Swaps in a minibinder against ribulose-5-phosphate 4-epimerase

The target is ribulose-5-phosphate 4-epimerase from Dissulfuribacter thermophilus.

Target sequence: MKVFRFLREMDYISVRKKICKISQLLYHRGLISGGDGNVSIRIKGVDRIIVTPSGYHKGLMEPNDLVVVDHEGRVLSGPKPTSELELHLRVYERRPDVFGIVHAHPPWTTALYLAGKEVNDPPILTEAHEVIGKVSVIPYAAPGSKDLADKVADALMDSRVCVLMNHGVVTCGCDLMEAFMLMESLENCSKVTVFTHLLGGPQSFISIPESPSKK

Starting binder: SMAVLARQYRQLQAALRELQAELRKFESGELDDEEAKRQGLPPRQEVEDGIALARRLMREVAQDARDEAAQ

This is the structural model for those sequences.
Amino acid sequence: MKVFRFLREMDYISVRKKICKISQLLYHRGLISGGDGNVSIRIKGVDRIIVTPSGYHKGLMEPNDLVVVDHEGRVLSGPKPTSELELHLRVYERRPDVFGIVHAHPPWTTALYLAGKEVNDPPILTEAHEVIGKVSVIPYAAPGSKDLADKVADALMDSRVCVLMNHGVVTCGCDLMEAFMLMESLENCSKVTVFTHLLGGPQSFISIPESPSKK
Amino acid sequence: SMAVLARQYRQLQAALRELQAELRKFESGELDDEEAKRQGLPPRQEVEDGIALARRLMREVAQDARDEAAQ
Repeated sequence: MKVFRFLREMDYISVRKKICKISQLLYHRGLISGGDGNVSIRIKGVDRIIVTPSGYHKGLMEPNDLVVVDHEGRVLSGPKPTSELELHLRVYERRPDVFGIVHAHPPWTTALYLAGKEVNDPPILTEAHEVIGKVSVIPYAAPGSKDLADKVADALMDSRVCVLMNHGVVTCGCDLMEAFMLMESLENCSKVTVFTHLLGGPQSFISIPESPSKK
Repeated sequence: SMAVLARQYRQLQAALRELQAELRKFESGELDDEEAKRQGLPPRQEVEDGIALARRLMREVAQDARDEAAQ
């Protein structure tokens, strides 16, 4: 019946629209291409996660294209979920304070880390230290594998940003906007860092404030 | 916007009325799950789940409208 299609489109409509909008922004910013990347939101107070589908162009999705799963990854509504669903589930399981996750393929960040460099060392950008903070890095693991999901979940225990060597980046936050803004900021800082190295290397550094814990 | 929320609420009301009409067919004995399957119609449980979903969505839209009015 057409009524069930309408109800699925309305189910969590504001959350579904937010995922679609963030995915469009990821595409327009060059952080994803084709069918790559994936985004999720965990719903507060209900065992529901809304996640991007497998094989869709993330810049062209409509709210009804999204997938609703539970914490075990059982599909409750929608098409086949992302092949990287396990990664999202493991992070949500390990971090009860995380409600948004972005996985993207930012080219400047990927290039910087493949070149053996980092966005936070040496310390040249205020935003990298004050907004992004700790950037975890994990070695290569096969895309969509349990090994990748376990490594990402471990890495994100004490950071909101994880670089996947030879692959991309995962960010997480207390909501999807935080995770998205971290991804944006990381890529912008990485781009500046790459250009700095191309122009002969950094010549100006910031001072990292001491910890406020007074040790 | 308030206009968007009002339109969504009316659409949900229409959906709820349609599903309630289908449920009345099960309640009257006009339809059962075996006959629904033969006709390519949803079983009773799916109709009941749809009603519950429509009601929940109506509550959410109403709350959003209250929140927007309160600003």

All structures and effects on binding here are computed, drawn from a model's assessment of the interface rather than from measurement.

Q8N is predicted to make binding no different. In the binder's first helix, Gln8 rests against the target's Met10, and the shorter Asn8 does the same, so the length of this amide seems to matter little. The starting sequence remains the working design.

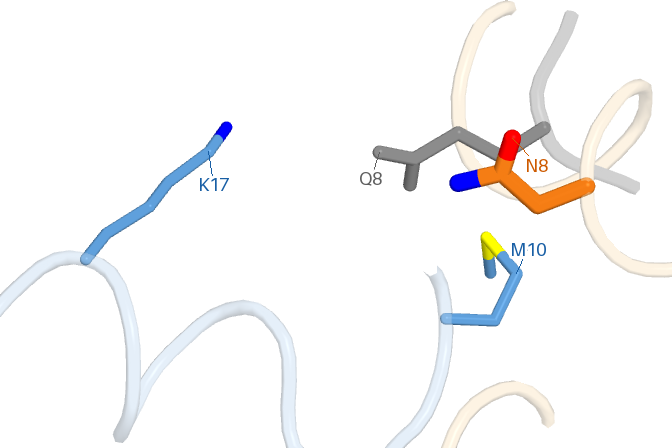
Q8N beside the target's Met10 and Lys17, with the old side chain in gray, the new one in orange and target residues in blue. Dashes in these pictures mark polar contacts in a single prediction; the description keeps to bonds found in a majority of the models.

If S28N/Q39R is tested, it should come out level with the working design. Binder positions 28 and 39, in the first and second helices, have no lasting contact with the target before or after, which probably explains the indifference. Neither swap is kept.

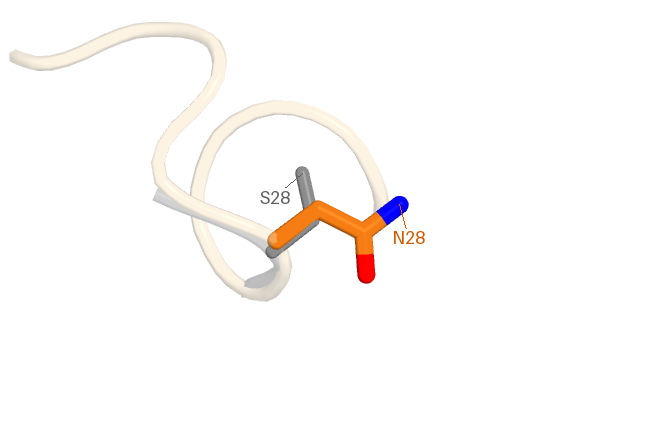
S28N, with the old binder laid onto the new pose and no target residue near enough to draw.

Following D32S/E60D, predicted binding is greatly enhanced. Binder loop position 32 makes no steady contact in either form. In the third helix, Glu60 has none either, but Asp60 hydrogen-bonds to the target's Ser14 and forms a salt bridge with its Lys18. The binder's Asp64 also gains a salt bridge to target Lys17, while binder Arg56 ends up near the like charge of Lys18. The new polar pairings suggest that E60D matters more, though the swaps are not tested apart. Both enter the working design.

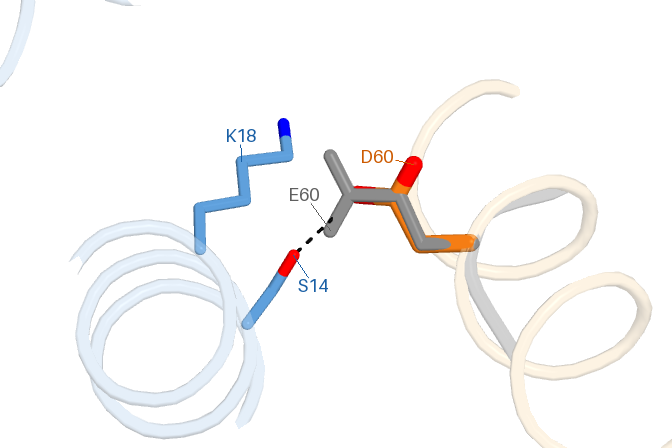
E60D with the target's Ser14 and Lys18, the old binder laid onto the new pose.

For Q39R/E46R, we'd expect binding to be much weaker than the working design's. Binder Arg39 again finds no partner. In the third helix, Glu46 only grazes the target's Phe4, whereas Arg46 lies against it. Farther along, binder Leu53 leaves target Asp11, and binder Asp60 loses its hydrogen bond to Ser14. Added positive charge may sit poorly against this basic target helix, though neither swap is isolated. Both are dropped.

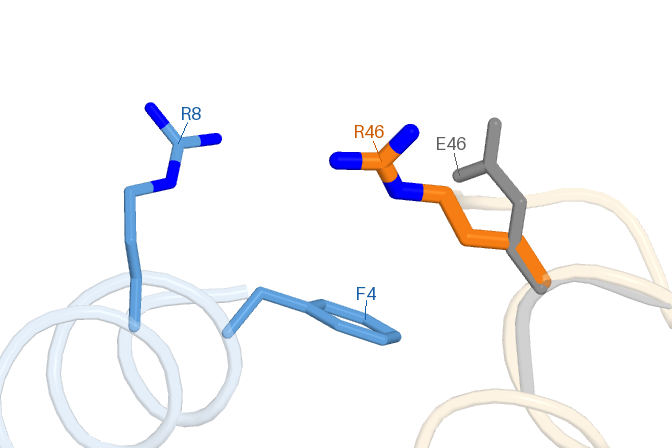
E46R with the target's Phe4 and Arg8, the old binder laid onto the new pose.

D64R makes modelled binding far weaker. The binder's Asp64 pairs with target Lys17, but Arg64 merely brushes target Ile13, and binder Asp60 loses its hold on Ser14 and Lys18 as well. Reversing the charge opposite these lysines appears to undo the whole polar patch. Asp64 stays.

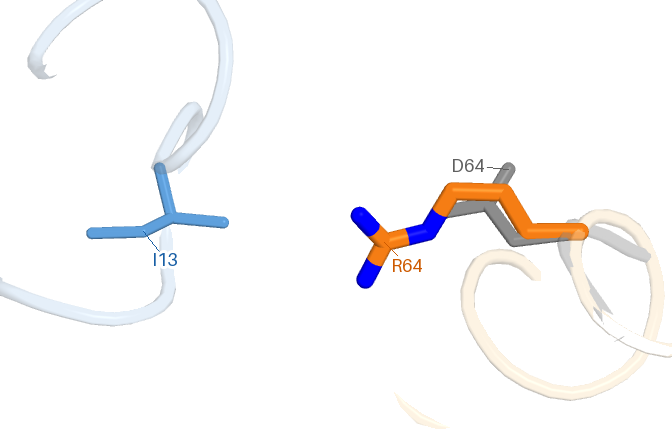
D64R with the target's Ile13, the old binder laid onto the new pose.

If L12F/L53Y is tested, it should fall far behind the working design. The binder's Leu12 nestles against target Phe6 and Met10, and its Leu53 against target Leu7 and Asp11. With aromatic rings at both positions, the binder cannot be placed reliably, so there are no new contacts to read. One or both rings may be too bulky for spaces that suit leucine. The leucines are retained.

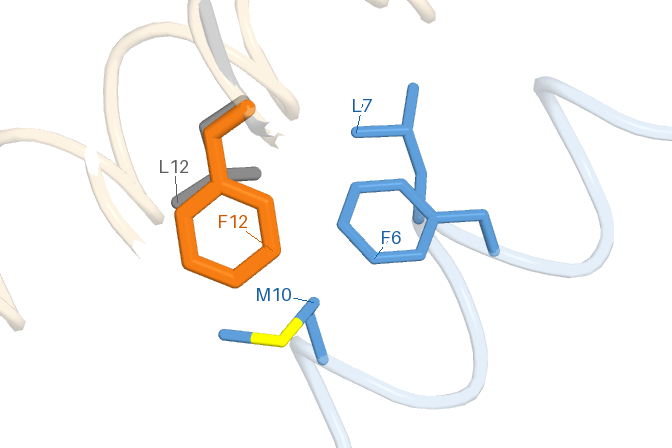
L12F with the target's Phe6, Leu7 and Met10, the variant laid onto the earlier design's pose.

Following A15M/D64I, computed binding is sharply reduced. In the working design, Ala15 of the first helix sits against target Phe6 and Asp64 pairs with target Lys17. The variant yields no trustworthy arrangement of the complex. Methionine may crowd a tight spot, and isoleucine cannot form a salt bridge, but their shares of the loss are unknown. Neither is carried forward.

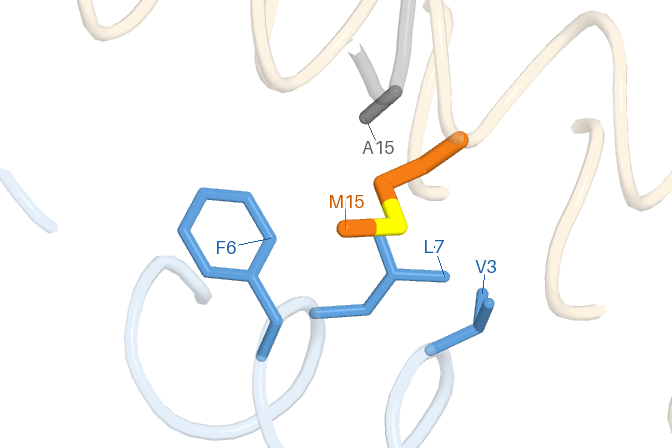
A15M with the target's Val3, Phe6 and Leu7.

For A15L, we'd expect weaker binding than the working design's. Leu15 reaches beyond the target's Phe6 to its Val3 and Leu7, but binder Glu18 loses contact with Val3 and binder Ala54 with Leu7. The larger side chain seems to gain its contacts by propping its neighbors away from the target. Ala15 stays.

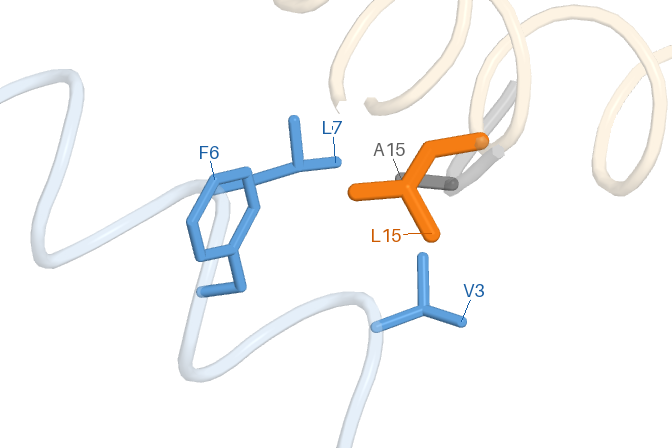
A15L with the target's Val3, Phe6 and Leu7.

V47W/D67E is predicted to make binding stronger. Both swaps lie in the binder's third helix. Val47 scarcely reaches the target's Phe4, while Trp47 packs against it. Asp67 has no steady partner, while the longer Glu67 forms a salt bridge with target Lys21. Binder Ala54 loosens from target Leu7. The broader aromatic surface, the added charge pair or both could account for the gain, and this becomes the working design.

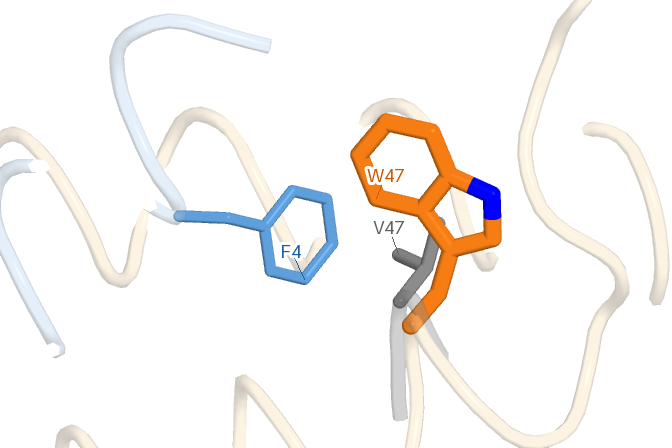
V47W with the target's Phe4.

If Q39R/D60E is tested, it should come out behind the working design. Binder Arg39 still makes no steady contact. Glu60 keeps the hydrogen bond to target Ser14 and the salt bridge to Lys18, but binder Leu57 comes off target Leu7. The longer acid may hold the same partners at the expense of nearby packing, although a cost from Q39R cannot be excluded. Both swaps are set aside.

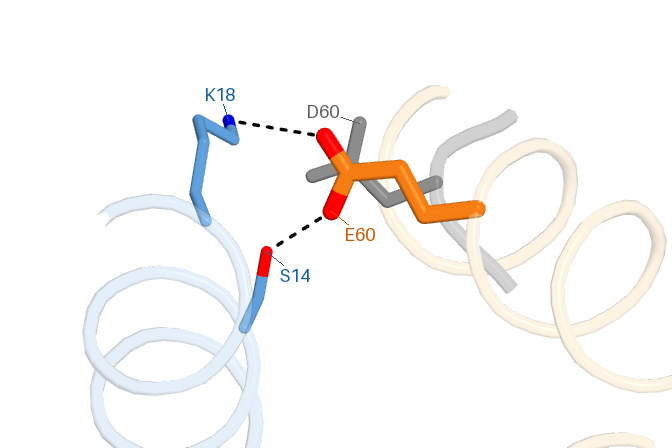
D60E with the target's Ser14 and Lys18.

Following E46Q, predicted binding is essentially unaltered. Binder Gln46 settles against the target's Phe4, which Glu46 only skims, with no evident benefit. The negative charge here therefore looks dispensable, suggesting that Q39R/E46R suffers more from adding arginine than from removing glutamate. The working design keeps Glu46.

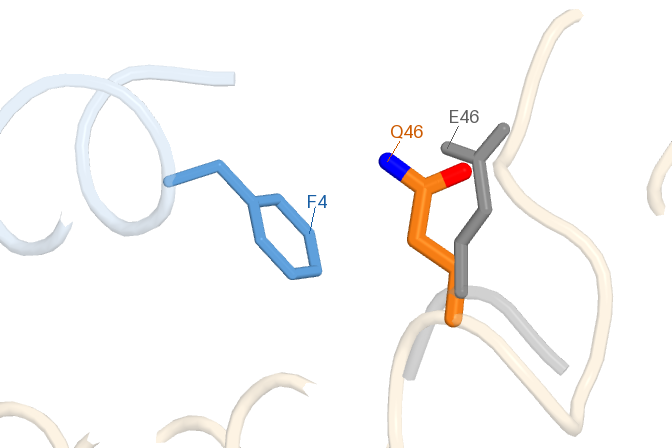
E46Q with the target's Phe4.

For L41Y, we'd expect binding on par with the working design's. Leu41, in a binder loop, has no consistent target contact at this stage, and Tyr41 just brushes the target's Met1. So light a touch at the end of the chain probably adds little, and the swap is not kept.

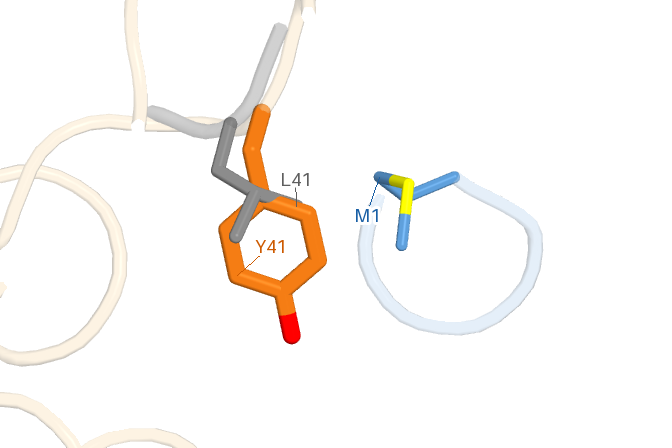
L41Y with the target's Met1.

R56Q/D64L makes computed binding much weaker. Binder Gln56 gives up both the arginine's salt bridge to target Asp11 and its unfavorable closeness to target Lys18. Leu64 lies against target Ser14 and Lys17 but cannot pair with the lysine's charge. Binder Asp60 also loses its bonds to Ser14 and Lys18, and binder Leu53 leaves Asp11. The resemblance to D64R points toward the loss of Asp64 as the likelier cause, without proving it. The working design is unchanged.

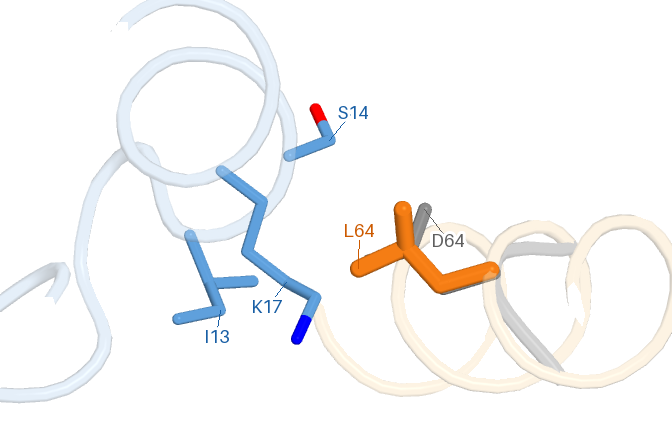
D64L with the target's Ile13, Ser14 and Lys17, the old binder laid onto the new pose.

If Q11I/A15V is tested, it should trail the working design. In the first helix, Ile11 meets the target's Phe6 as Gln11 does, and Val15 adds target Val3 and Leu7 to the alanine's contact with Phe6. Meanwhile, binder Leu12 parts from target Met10, and binder Asp64 from target Lys17. As with A15L, extra bulk at position 15 may disturb the fit elsewhere, though Ile11 could contribute, and both β-branched residues are less suited to a helix. Neither is kept.

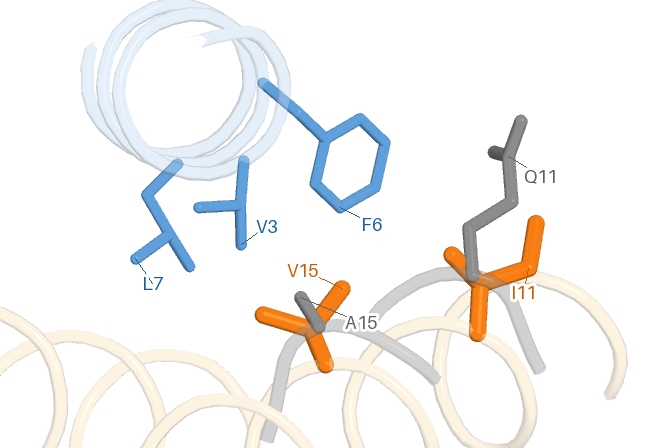
A15V and Q11I with the target's Val3, Phe6 and Leu7.

Following R56D, modelled binding is enhanced. The binder's Arg56 forms a salt bridge with target Asp11 but also sits close to the positive Lys18, while Asp56 has no steady target contact at all. Relieving that repulsion and making the helix more negative near the target's lysines plausibly outweighs the lost bridge. Any similar relief from R56Q may be masked by its partner, D64L. R56D joins the working design.

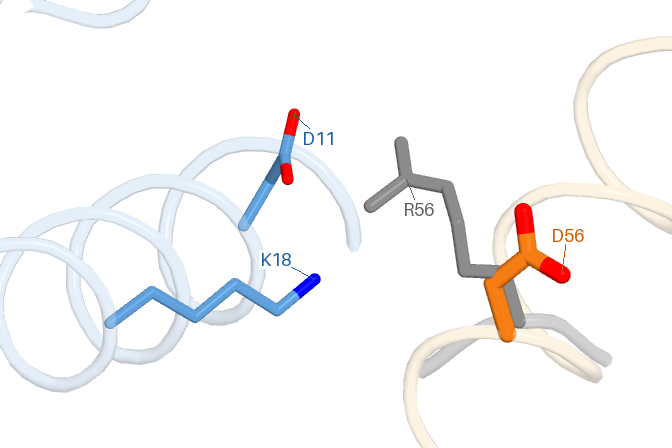
R56D with the target's Asp11 and Lys18.

For L53I/A54P, we'd expect binding to be far weaker than the working design's. Beforehand, binder Leu53 rests on the target's Leu7 and Asp11, and Ala54 lightly touches Leu7. Afterward, the binder's placement is too uncertain to assign contacts. Proline lacks the backbone hydrogen needed in mid-helix and is a natural suspect, but the branching of Ile53 may also hurt. Both are discarded.

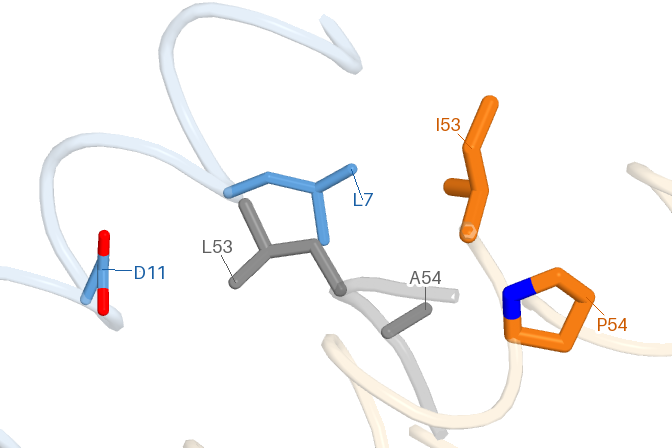
L53I and A54P with the target's Leu7 and Asp11, the variant laid onto the earlier design's pose.

G50I is predicted to make binding much weaker. Gly50, in the binder's third helix, lies just within reach of target Phe4 and Leu7. Ile50 presses on target Phe4 and Gly45, and the binder shifts: its Leu53 now meets target Ile43 and Val46, and its Glu22 meets Met1. In the first helix, Gln8 and Leu12 lose target Met10, and Ala15 loses Phe6. Having no side chain at position 50 seems to permit a close approach that isoleucine blocks. Gly50 stays.

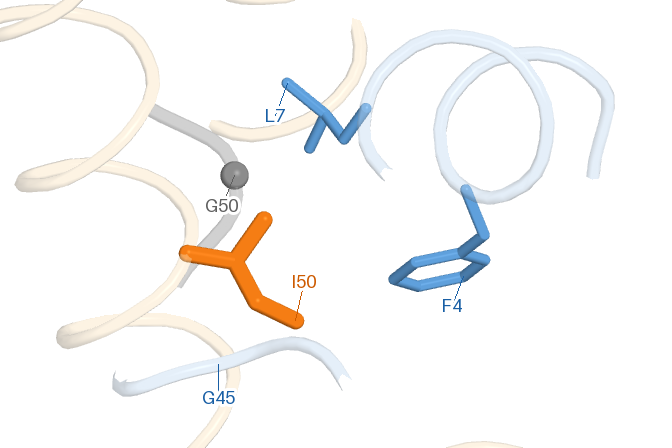
G50I with the target's Phe4, Leu7 and Gly45.

The best design overall carries D32S/V47W/R56D/E60D/D67E. It is predicted to bind far better than the starting binder, and its interface is modelled with confidence.

Final binder: SMAVLARQYRQLQAALRELQAELRKFESGELSDEEAKRQGLPPRQEWEDGIALARDLMRDVAQDAREEAAQ

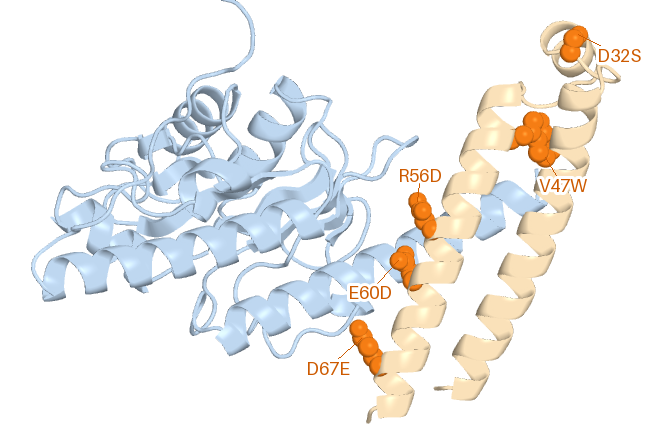
The whole final complex, with the target in pale blue, the binder in pale orange and side chains that differ from the start as orange spheres.

The predictions favor a binder that covers the target's hydrophobic N-terminal stretch closely. From the binder's first helix, Gln8, Gln11, Leu12 and Ala15 cover the target's Phe6 and Met10, while Glu18 meets Val3 and Leu19 meets Val3 and Phe4. Binder Leu41, Pro42 and Trp47 gather around target Met1 and Phe4, and binder Leu53 and Leu57 lie over target Leu7 and Asp11. Leucine suits positions 12 and 53, and a large aromatic fits at 47, though its benefit is seen only together with Glu67. Positions 15 and 50 do best kept small.

Farther along the target helix, the predictions favor a row of acids on the binder: Asp60 for Ser14 and Lys18, Asp64 for Lys17, and the longer Glu67 for Lys21. At binder position 56, aspartate is preferred to arginine even without a direct partner. The things to avoid are positive charge facing these lysines, loss of the acid at 64, bulk where the helices approach closely and, probably, proline within the third helix. An added contact is not expected to help when it displaces those already in place.